A bacterial SET domain and a five-helix minibinder: substitutions at the modelled interface

A tryptophan on a β-strand, followed directly by a phenylalanine and a glutamate, is the most distinctive feature of the site examined here. It belongs to a SET domain-containing protein from bacteria, the target of a 90-residue designed minibinder. Many SET domains are methyltransferases.

Target sequence: MIIPKYKVGPSLIPFAGKGLFADEAISKGAVIIAPDNVHTVWPEKKLREYAADSVEVESSVRWFEDYFSLTPEWSDECYVNHSFTPNAQWHLGFIFALRELTPGEEITMDYRYVIGSAEEMPFKDSVTGRAIVGLSWEECLRGSAEQLLKAL

Starting binder sequence: SKEENARRFIRIYLQFLRELVKEAGEEEFADEFFDEIEEEEEDFDSPEEYFLYVIDRLLESPEFLRVMRRGGFSLDGSLPKLLAEILRKR

This is the structural model for those sequences.
Amino acid sequence: MIIPKYKVGPSLIPFAGKGLFADEAISKGAVIIAPDNVHTVWPEKKLREYAADSVEVESSVRWFEDYFSLTPEWSDECYVNHSFTPNAQWHLGFIFALRELTPGEEITMDYRYVIGSAEEMPFKDSVTGRAIVGLSWEECLRGSAEQLLKAL
Amino acid sequence: SKEENARRFIRIYLQFLRELVKEAGEEEFADEFFDEIEEEEEDFDSPEEYFLYVIDRLLESPEFLRVMRRGGFSLDGSLPKLLAEILRKR
Repeated sequence: MIIPKYKVGPSLIPFAGKGLFADEAISKGAVIIAPDNVHTVWPEKKLREYAADSVEVESSVRWFEDYFSLTPEWSDECYVNHSFTPNAQWHLGFIFALRELTPGEEITMDYRYVIGSAEEMPFKDSVTGRAIVGLSWEECLRGSAEQLLKAL
Repeated sequence: SKEENARRFIRIYLQFLRELVKEAGEEEFADEFFDEIEEEEEDFDSPEEYFLYVIDRLLESPEFLRVMRRGGFSLDGSLPKLLAEILRKR
């Protein structure tokens, strides 16, 4: 569930297609996305049995540990684009604001927190050209907790 | 204050997880588990220490992790919206 008022529109990130935009002021540390609908949860090992371009893999997002939630029906939450200098942070199924956002700002997150450990996205970071490679569970947990504590 | 905002955020975060576990049908476990965590907040001088403790409690609970691994839950659309309004009023 997306909590603040939002709009979907052309991304400000080159070649990213659509993006998710704030349509109201969002306070630092506010919850932007809450995990309200978690139907299918798979261990990473099961997910690895599927092709990288499969619906199962493409619709998967890290949940807890090496478990992933699958949302094969597209929702507006899927329009959050990647950045290595994000304004939002994944933490245990939530996405929260790292700073205050004003209406019209594009909401972005670091995809390394939501893909499989050591898995590489089929595209590179648009600003740096660097590969986007999934963090381990320990890195996701400690890194996201650290970022959340800075935002509080 | 920044500390008050942080503690409020952590309480709201716990409240949402509690409702998710209740939606999974584990109401008695949810109430006992999250009540204990919330009662322990006053034992921590900083919200940062409390938050790290909360994370450890979540990940040390086989019952909590079993619920999360099971999946197959969906909150009523009206209930998530009410929780969202509470979360925004911090």

The tryptophan is the target's W63, and F64 and E65 follow it. Nearby strands supply the target's H91, F94 and F96, the loop from A34 to H39 forms one border, and the C-terminal helices, from W137 to A151, form another. The starting binder covered this surface with helix 1, helix 3, helix 4, a loop and helix 5. Its M68 made a backbone hydrogen bond to the target's W63, and its R69 formed a salt bridge with the target's E65. The structures and the outcomes below are all computed, resting on a model's judgement of the interface and not on any measurement. Each variant was compared with the baseline, meaning the best design up to that point.

1. The first variant carried F16D, in helix 1 of the binder. It was predicted to bind worse than the starting design, which remained the baseline. F16 had sat against the target's A34, P35 and F94, whereas D16 kept no steady contact with the target, and the whole pose shifted. A likely reason is that a small, charged aspartate cannot replace a phenylalanine on a largely nonpolar patch.

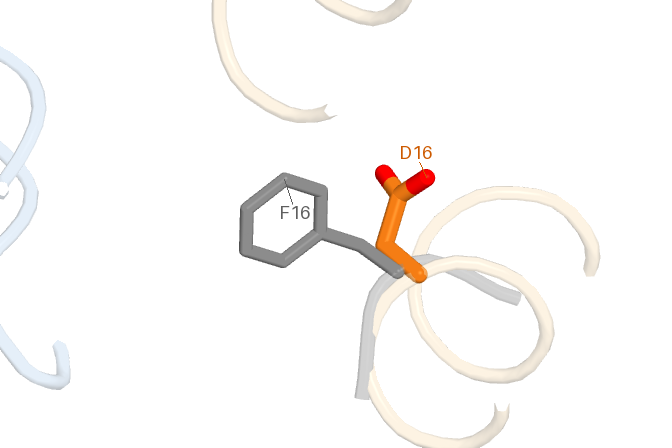
Close-up of F16D with the old binder laid onto the new pose: old side chain gray, new one orange, and no target residue (blue elsewhere) close enough to be drawn. These views use one predicted model apiece and draw its polar contacts as dashes; the text counts only contacts that most of the models share.

2. The next variant carried F73Y, in the loop between helices 4 and 5. The substitution was predicted to be harmless, leaving the design level with the baseline, which was kept. Y73 preserved everything F73 had done: the backbone hydrogen bonding with the target's V38 and the packing against V38 and W63. Tyrosine keeps the aromatic ring and adds only a hydroxyl, which probably explains the small effect.

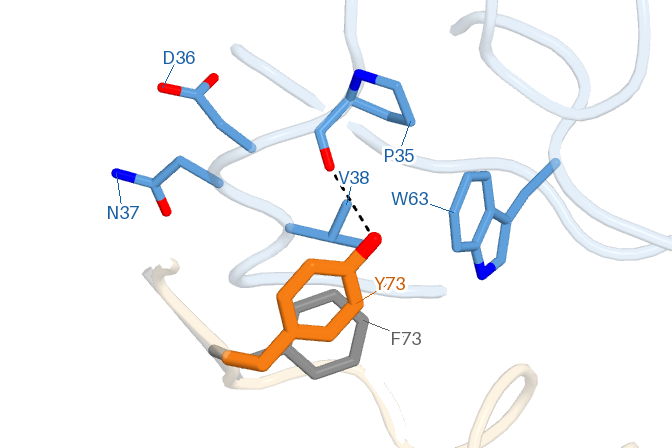
Close-up of F73Y beside the target's P35, D36, N37, V38 and W63.

3. Three substitutions came together in Y13S + I55F + G71M. This variant was a far poorer predicted binder, and the baseline stood. In the baseline, Y13 of helix 1 lay against the target's H91 and F94, I55 of helix 3 touched L141, and G71 came only marginally near V38, H39 and V41. The model did not settle on a trustworthy placement for the variant, so its new contacts cannot be read. Serine is too small to fill a tyrosine's place, which may have contributed, but nothing here separates the three.

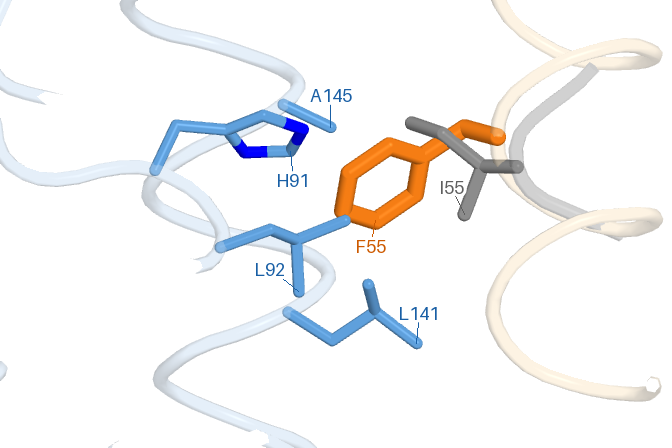
Close-up of I55F, with the variant laid onto the earlier design's pose, near the target's H91, L92, L141 and A145.

4. Another triple variant combined F16R + S74A + L87F. It was predicted to bind worse, and none of its substitutions was carried forward. F16 had been in contact with the target's A34, P35 and F94, L87 of helix 5 with V31, and S74 had only grazed D36, N37 and H39. Again the modelled pose was too uncertain for new contacts to be assigned. A charged arginine seems ill suited to the nonpolar surroundings of F16, although the other two changes could have shared in the loss.

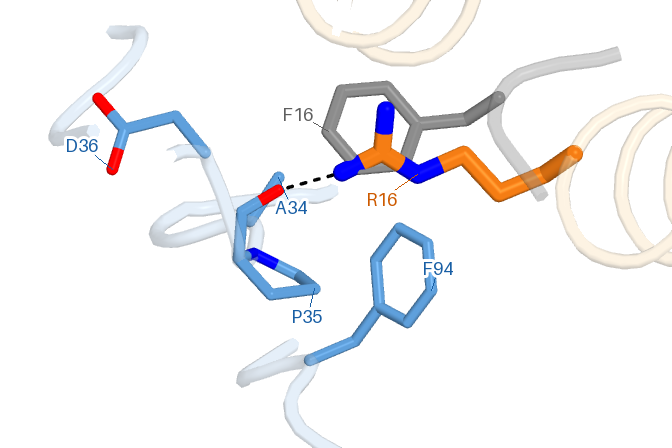
Close-up of F16R near the target's A34, P35, D36 and F94.

5. L87G was then placed alone in helix 5. It was computed to be neither favorable nor unfavorable, and the baseline was unchanged. The leucine had packed against the target's V31; the glycine, with no side chain to offer, lay only loosely near K28, G29 and A30. The interface apparently depended little on that single nonpolar contact.

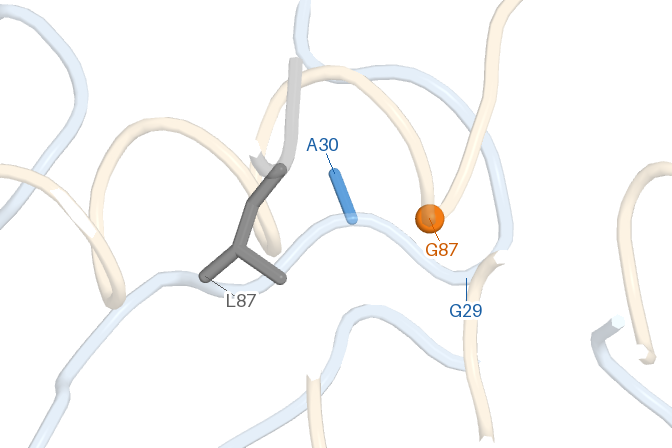
Close-up of L87G, with the old binder laid onto the new pose, near the target's G29 and A30.

6. The same position received a larger residue in L87F. This variant, too, was predicted to bind about as well as the baseline, which it did not replace. F87 kept the contact with the target's V31 and added A30, while elsewhere the binder's Y13 lost H91, F16 lost A34 and L75 lost D36. The extra aromatic bulk may simply have been offset by those losses. Since L87F was harmless alone, it is an unlikely sole cause of the fourth variant's poor showing.

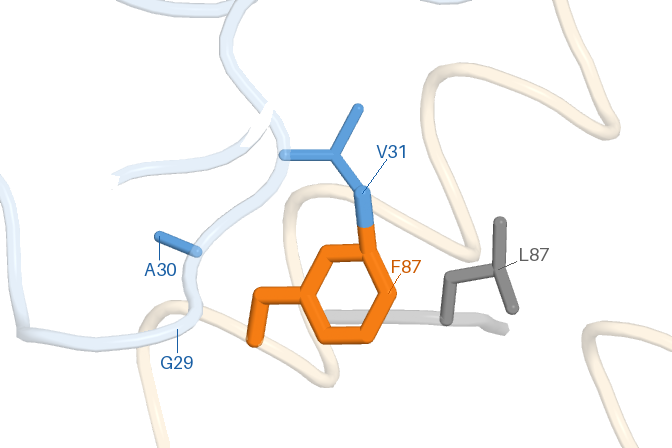
Close-up of L87F, with the old binder laid onto the new pose, near the target's G29, A30 and V31.

7. L65K changed a residue of helix 4. It was predicted to bind far better, and this variant became the new baseline. L65 had rested against the target's E65; K65 instead packed along F64. The binder's Y13 also gained a hydrogen bond to the target's H91 and a contact with L92, and F9 moved from L148 to F96. A positive charge suits the neighborhood of an acidic residue better than leucine does, a plausible inference even though no salt bridge to E65 was modelled. The contacts alone do not account for so large a gain.

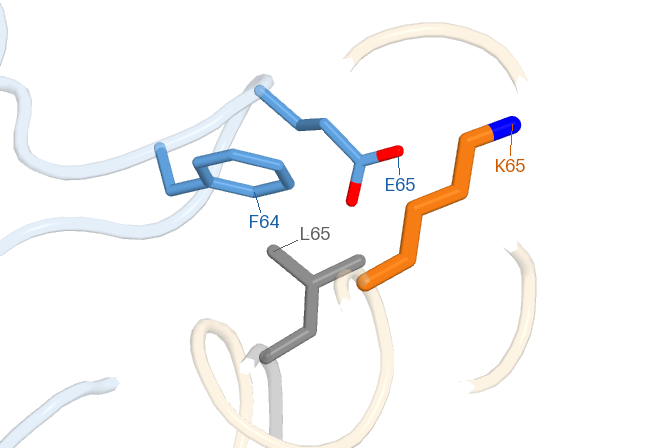
Close-up of L65K beside the target's F64 and E65.

8. On this new baseline, I55R was introduced in helix 3. The substitution was predicted to be very harmful, and it was not kept. I55 now packed against the target's L141, R142 and A145, but R55 retained only L141. The salt bridge between the binder's D56 and the target's R142 also disappeared, as did L59's contact with E138. Bringing a second positive charge close to the target's R142 is the probable fault.

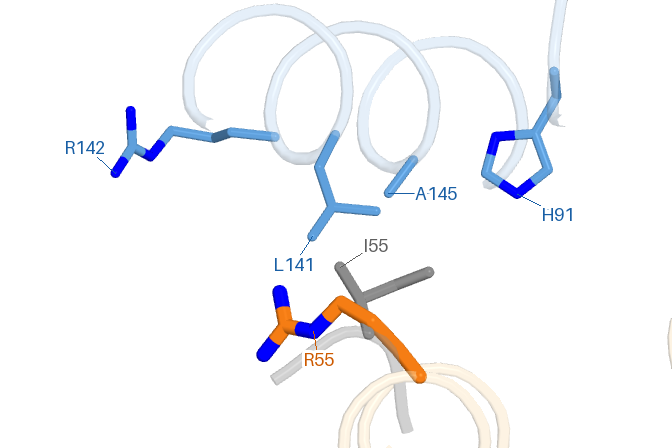
Close-up of I55R near the target's H91, L141, R142 and A145.

9. The variant K22E + K65L + G77A returned position 65 to leucine and changed two other residues. It was a far poorer predicted binder, so K65 stayed in the baseline. L65 went back from the target's F64 to E65. K22 had no steady contact before or after its change, and A77 gained packing against the target's M1. The result agrees with the large gain from L65K alone, and losing the positive charge near E65 is the likeliest reason, though the other two changes were not tested separately.

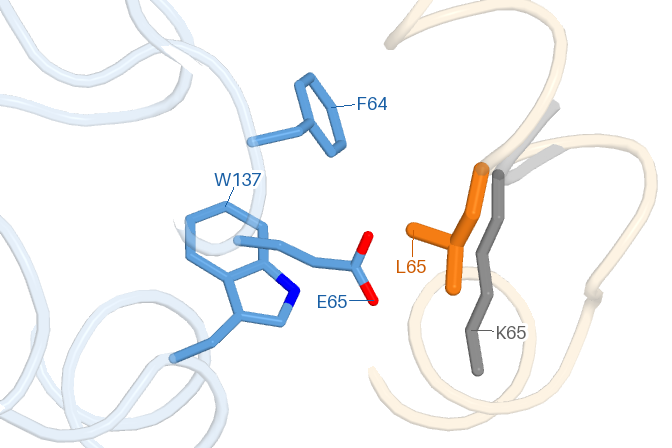
Close-up of K65L near the target's F64, E65 and W137.

10. F16Y + L58M + L59I altered helices 1 and 3. Together they were predicted to be harmless, and the baseline was retained. Y16 still packed against the target's F94, M58 gained L141, and I59 held E138 and L141 while giving up R142. Each new side chain resembles the old in size and in being largely nonpolar, which may be why little changed.

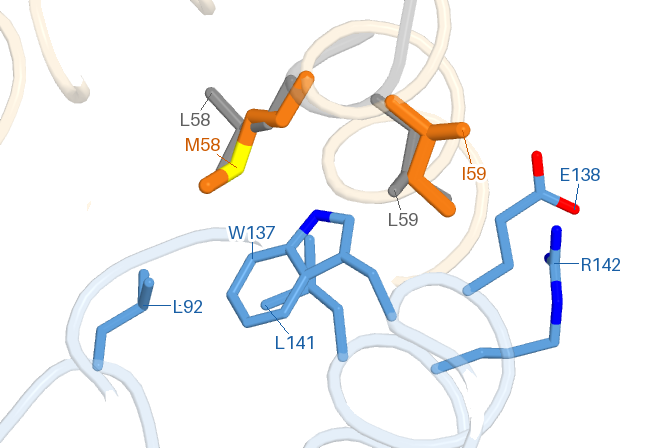
Close-up of L59I and L58M near the target's L92, W137, E138, L141 and R142.

11. P80L was tested by itself in helix 5. The variant was computed to be on a par with the baseline, which stayed in place. P80 had packed against the target's F94, while L80 turned to M1. One nonpolar contact was exchanged for another, a plausible reason for the even result.

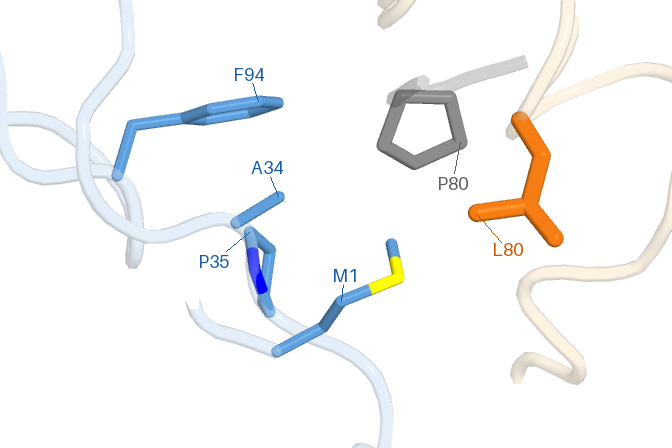
Close-up of P80L near the target's M1, A34, P35 and F94.

12. The same proline change reappeared in F16Y + D76F + P80L. No real difference from the baseline was predicted, and nothing was carried forward. Y16 again kept the target's F94, and L80 reached M1 and D36. D76 had come only slightly near D36 and N37, and F76 found no steady partner. The new phenylalanine thus appears to have added bulk without useful packing.

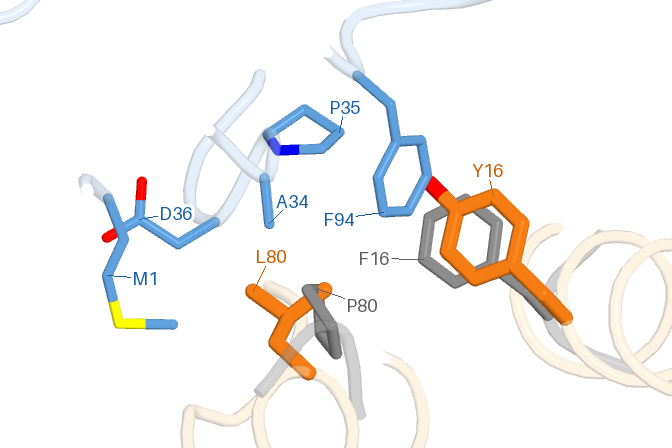
Close-up of P80L and F16Y near the target's M1, A34, P35, D36 and F94.

13. R88F replaced a charged residue of helix 5. It was predicted to bind about equally well, and R88 remained in the baseline. The arginine had formed a salt bridge with the target's E24; the phenylalanine packed against G29 and A30 instead. The binder's A6 and P80 lost their contacts with the target's L152 and F94. Nonpolar packing may have made up for the missing charge pair.

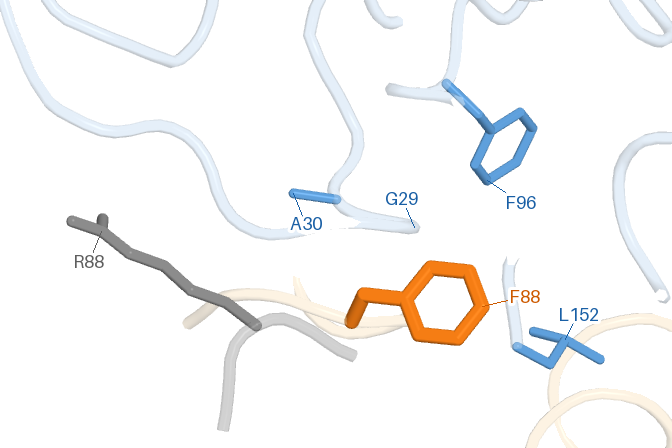
Close-up of R88F, with the old binder laid onto the new pose, near the target's G29, A30, F96 and L152.

14. G72Y put a large side chain into the loop. Even so, the prediction was essentially unchanged, and the baseline kept its glycine. G72 had shared backbone hydrogen bonds with the target's V38 and H39. Y72 lost these but packed against H39. Aromatic contact perhaps compensated for the lost hydrogen bonds.

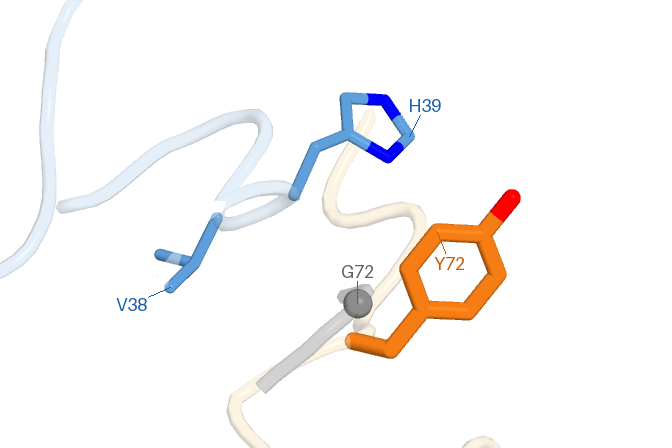
Close-up of G72Y beside the target's V38 and H39.

15. I55R returned in company as I55R + L59V + L75M. The variant was predicted to bind far worse, and the baseline held. R55 once more kept only the target's L141, and V59 lost E138 and R142 while touching F64. M75 gained backbone hydrogen bonding with D36, but the binder's Y13 lost both its hydrogen bond and its packing with H91. Positive charge near the target's R142 again offers the simplest reason, since I55R alone had been similarly damaging; the shares of the other two remain unknown.

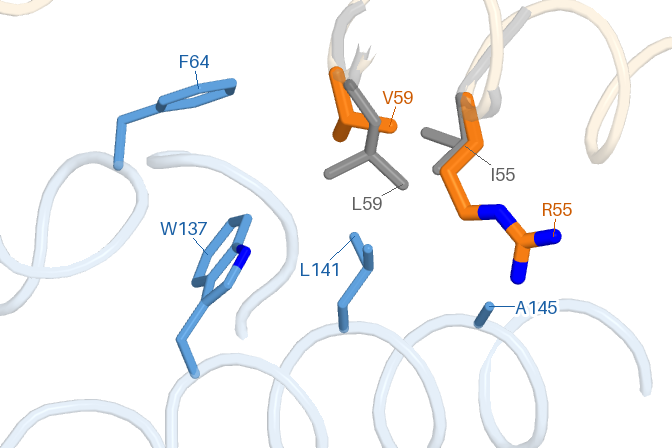
Close-up of L59V and I55R, with the old binder laid onto the new pose, near the target's F64, W137, L141 and A145.

16. A6V + F16Y + E48D made three conservative changes in helices 1 and 3. The variant was predicted to bind better, and all three substitutions joined K65 in the new baseline. V6 still packed against the target's L152, Y16 against F94 and D48 against L149; the salt bridge from R88 to E24 was lost. These contacts do not explain the gain. F16Y had twice appeared in variants that merely matched the baseline, but no variant isolates the contribution of any of the three.

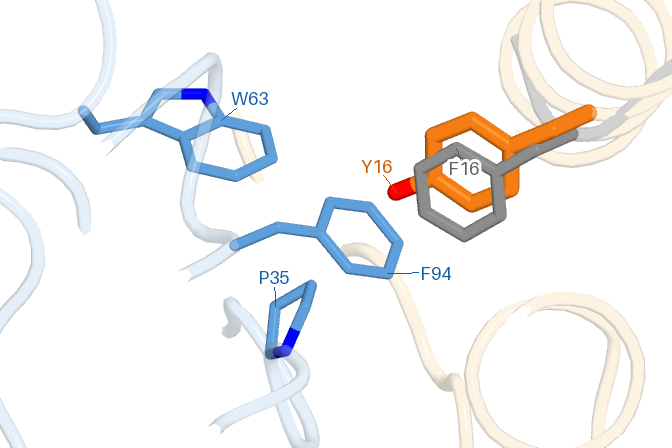
Close-up of F16Y near the target's P35, W63 and F94.

17. K2R exchanged one basic residue for another near the start of helix 1. It was predicted to be harmless, and K2 was retained. The lysine side chain had hydrogen-bonded to the backbone of the target's L149 and packed against L152; the arginine hydrogen-bonded to the backbone of both. Preserving the positive charge probably kept the change minor.

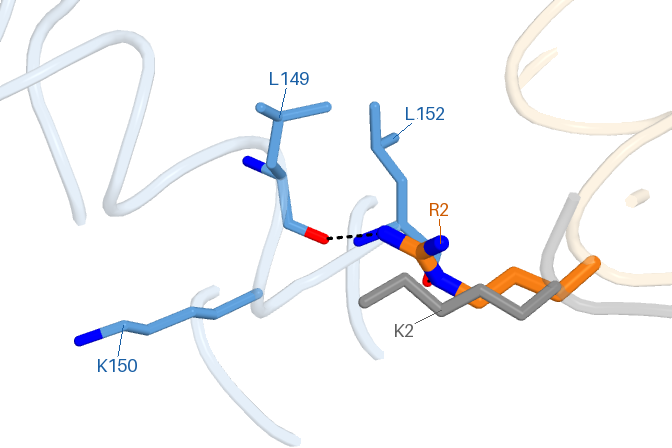
Close-up of K2R near the target's L149, K150 and L152.

The best design overall was therefore the variant carrying L65K + A6V + F16Y + E48D, predicted to bind far better than the starting binder.

Best binder sequence: SKEENVRRFIRIYLQYLRELVKEAGEEEFADEFFDEIEEEEEDFDSPDEYFLYVIDRLLESPEFKRVMRRGGFSLDGSLPKLLAEILRKR

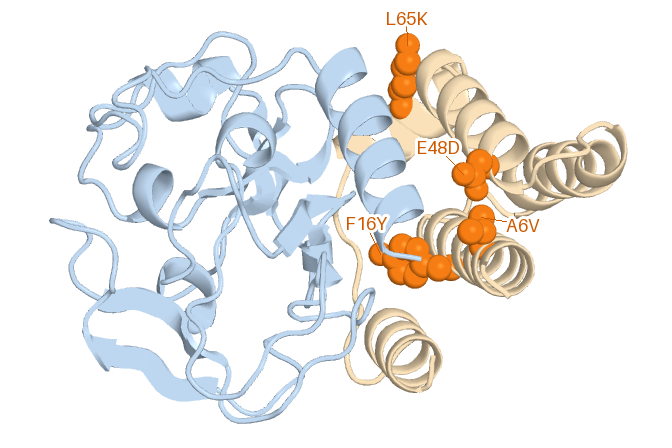
The whole complex, with the target pale blue, the binder pale orange, and the side chains that differ from the start shown as orange spheres.

What this target wants from a binder can be stated only as what the predictions favor. The clearest preference is at binder position 65, beside the target's F64 and E65, where lysine was strongly favored over leucine. Position 55, facing the target's L141, R142 and A145, favored the uncharged isoleucine; arginine there was very unfavorable alone and again in combination, while phenylalanine was seen only within a failing trio. Position 16, against the target's F94, favored an aromatic residue: phenylalanine and tyrosine both served, aspartate did not, and arginine appeared only in a poorer combination. Y13, which met the target's H91, is probably worth keeping, although its replacement by serine was never tested alone.

Other positions were more forgiving. Single changes at positions 2, 72, 73, 80, 87 and 88 left the prediction about level, so contacts there seem replaceable one at a time. The combined gain from V6, Y16 and D48 cannot be divided among them. The things to avoid are added positive charge near the target's R142, a negative charge against the nonpolar patch around F94, and the loss of positive charge beside E65. The hydrogen bond from M68 to W63 and the salt bridge from R69 to E65 belong to the best design's modelled interface, but neither residue was varied, so their importance remains open.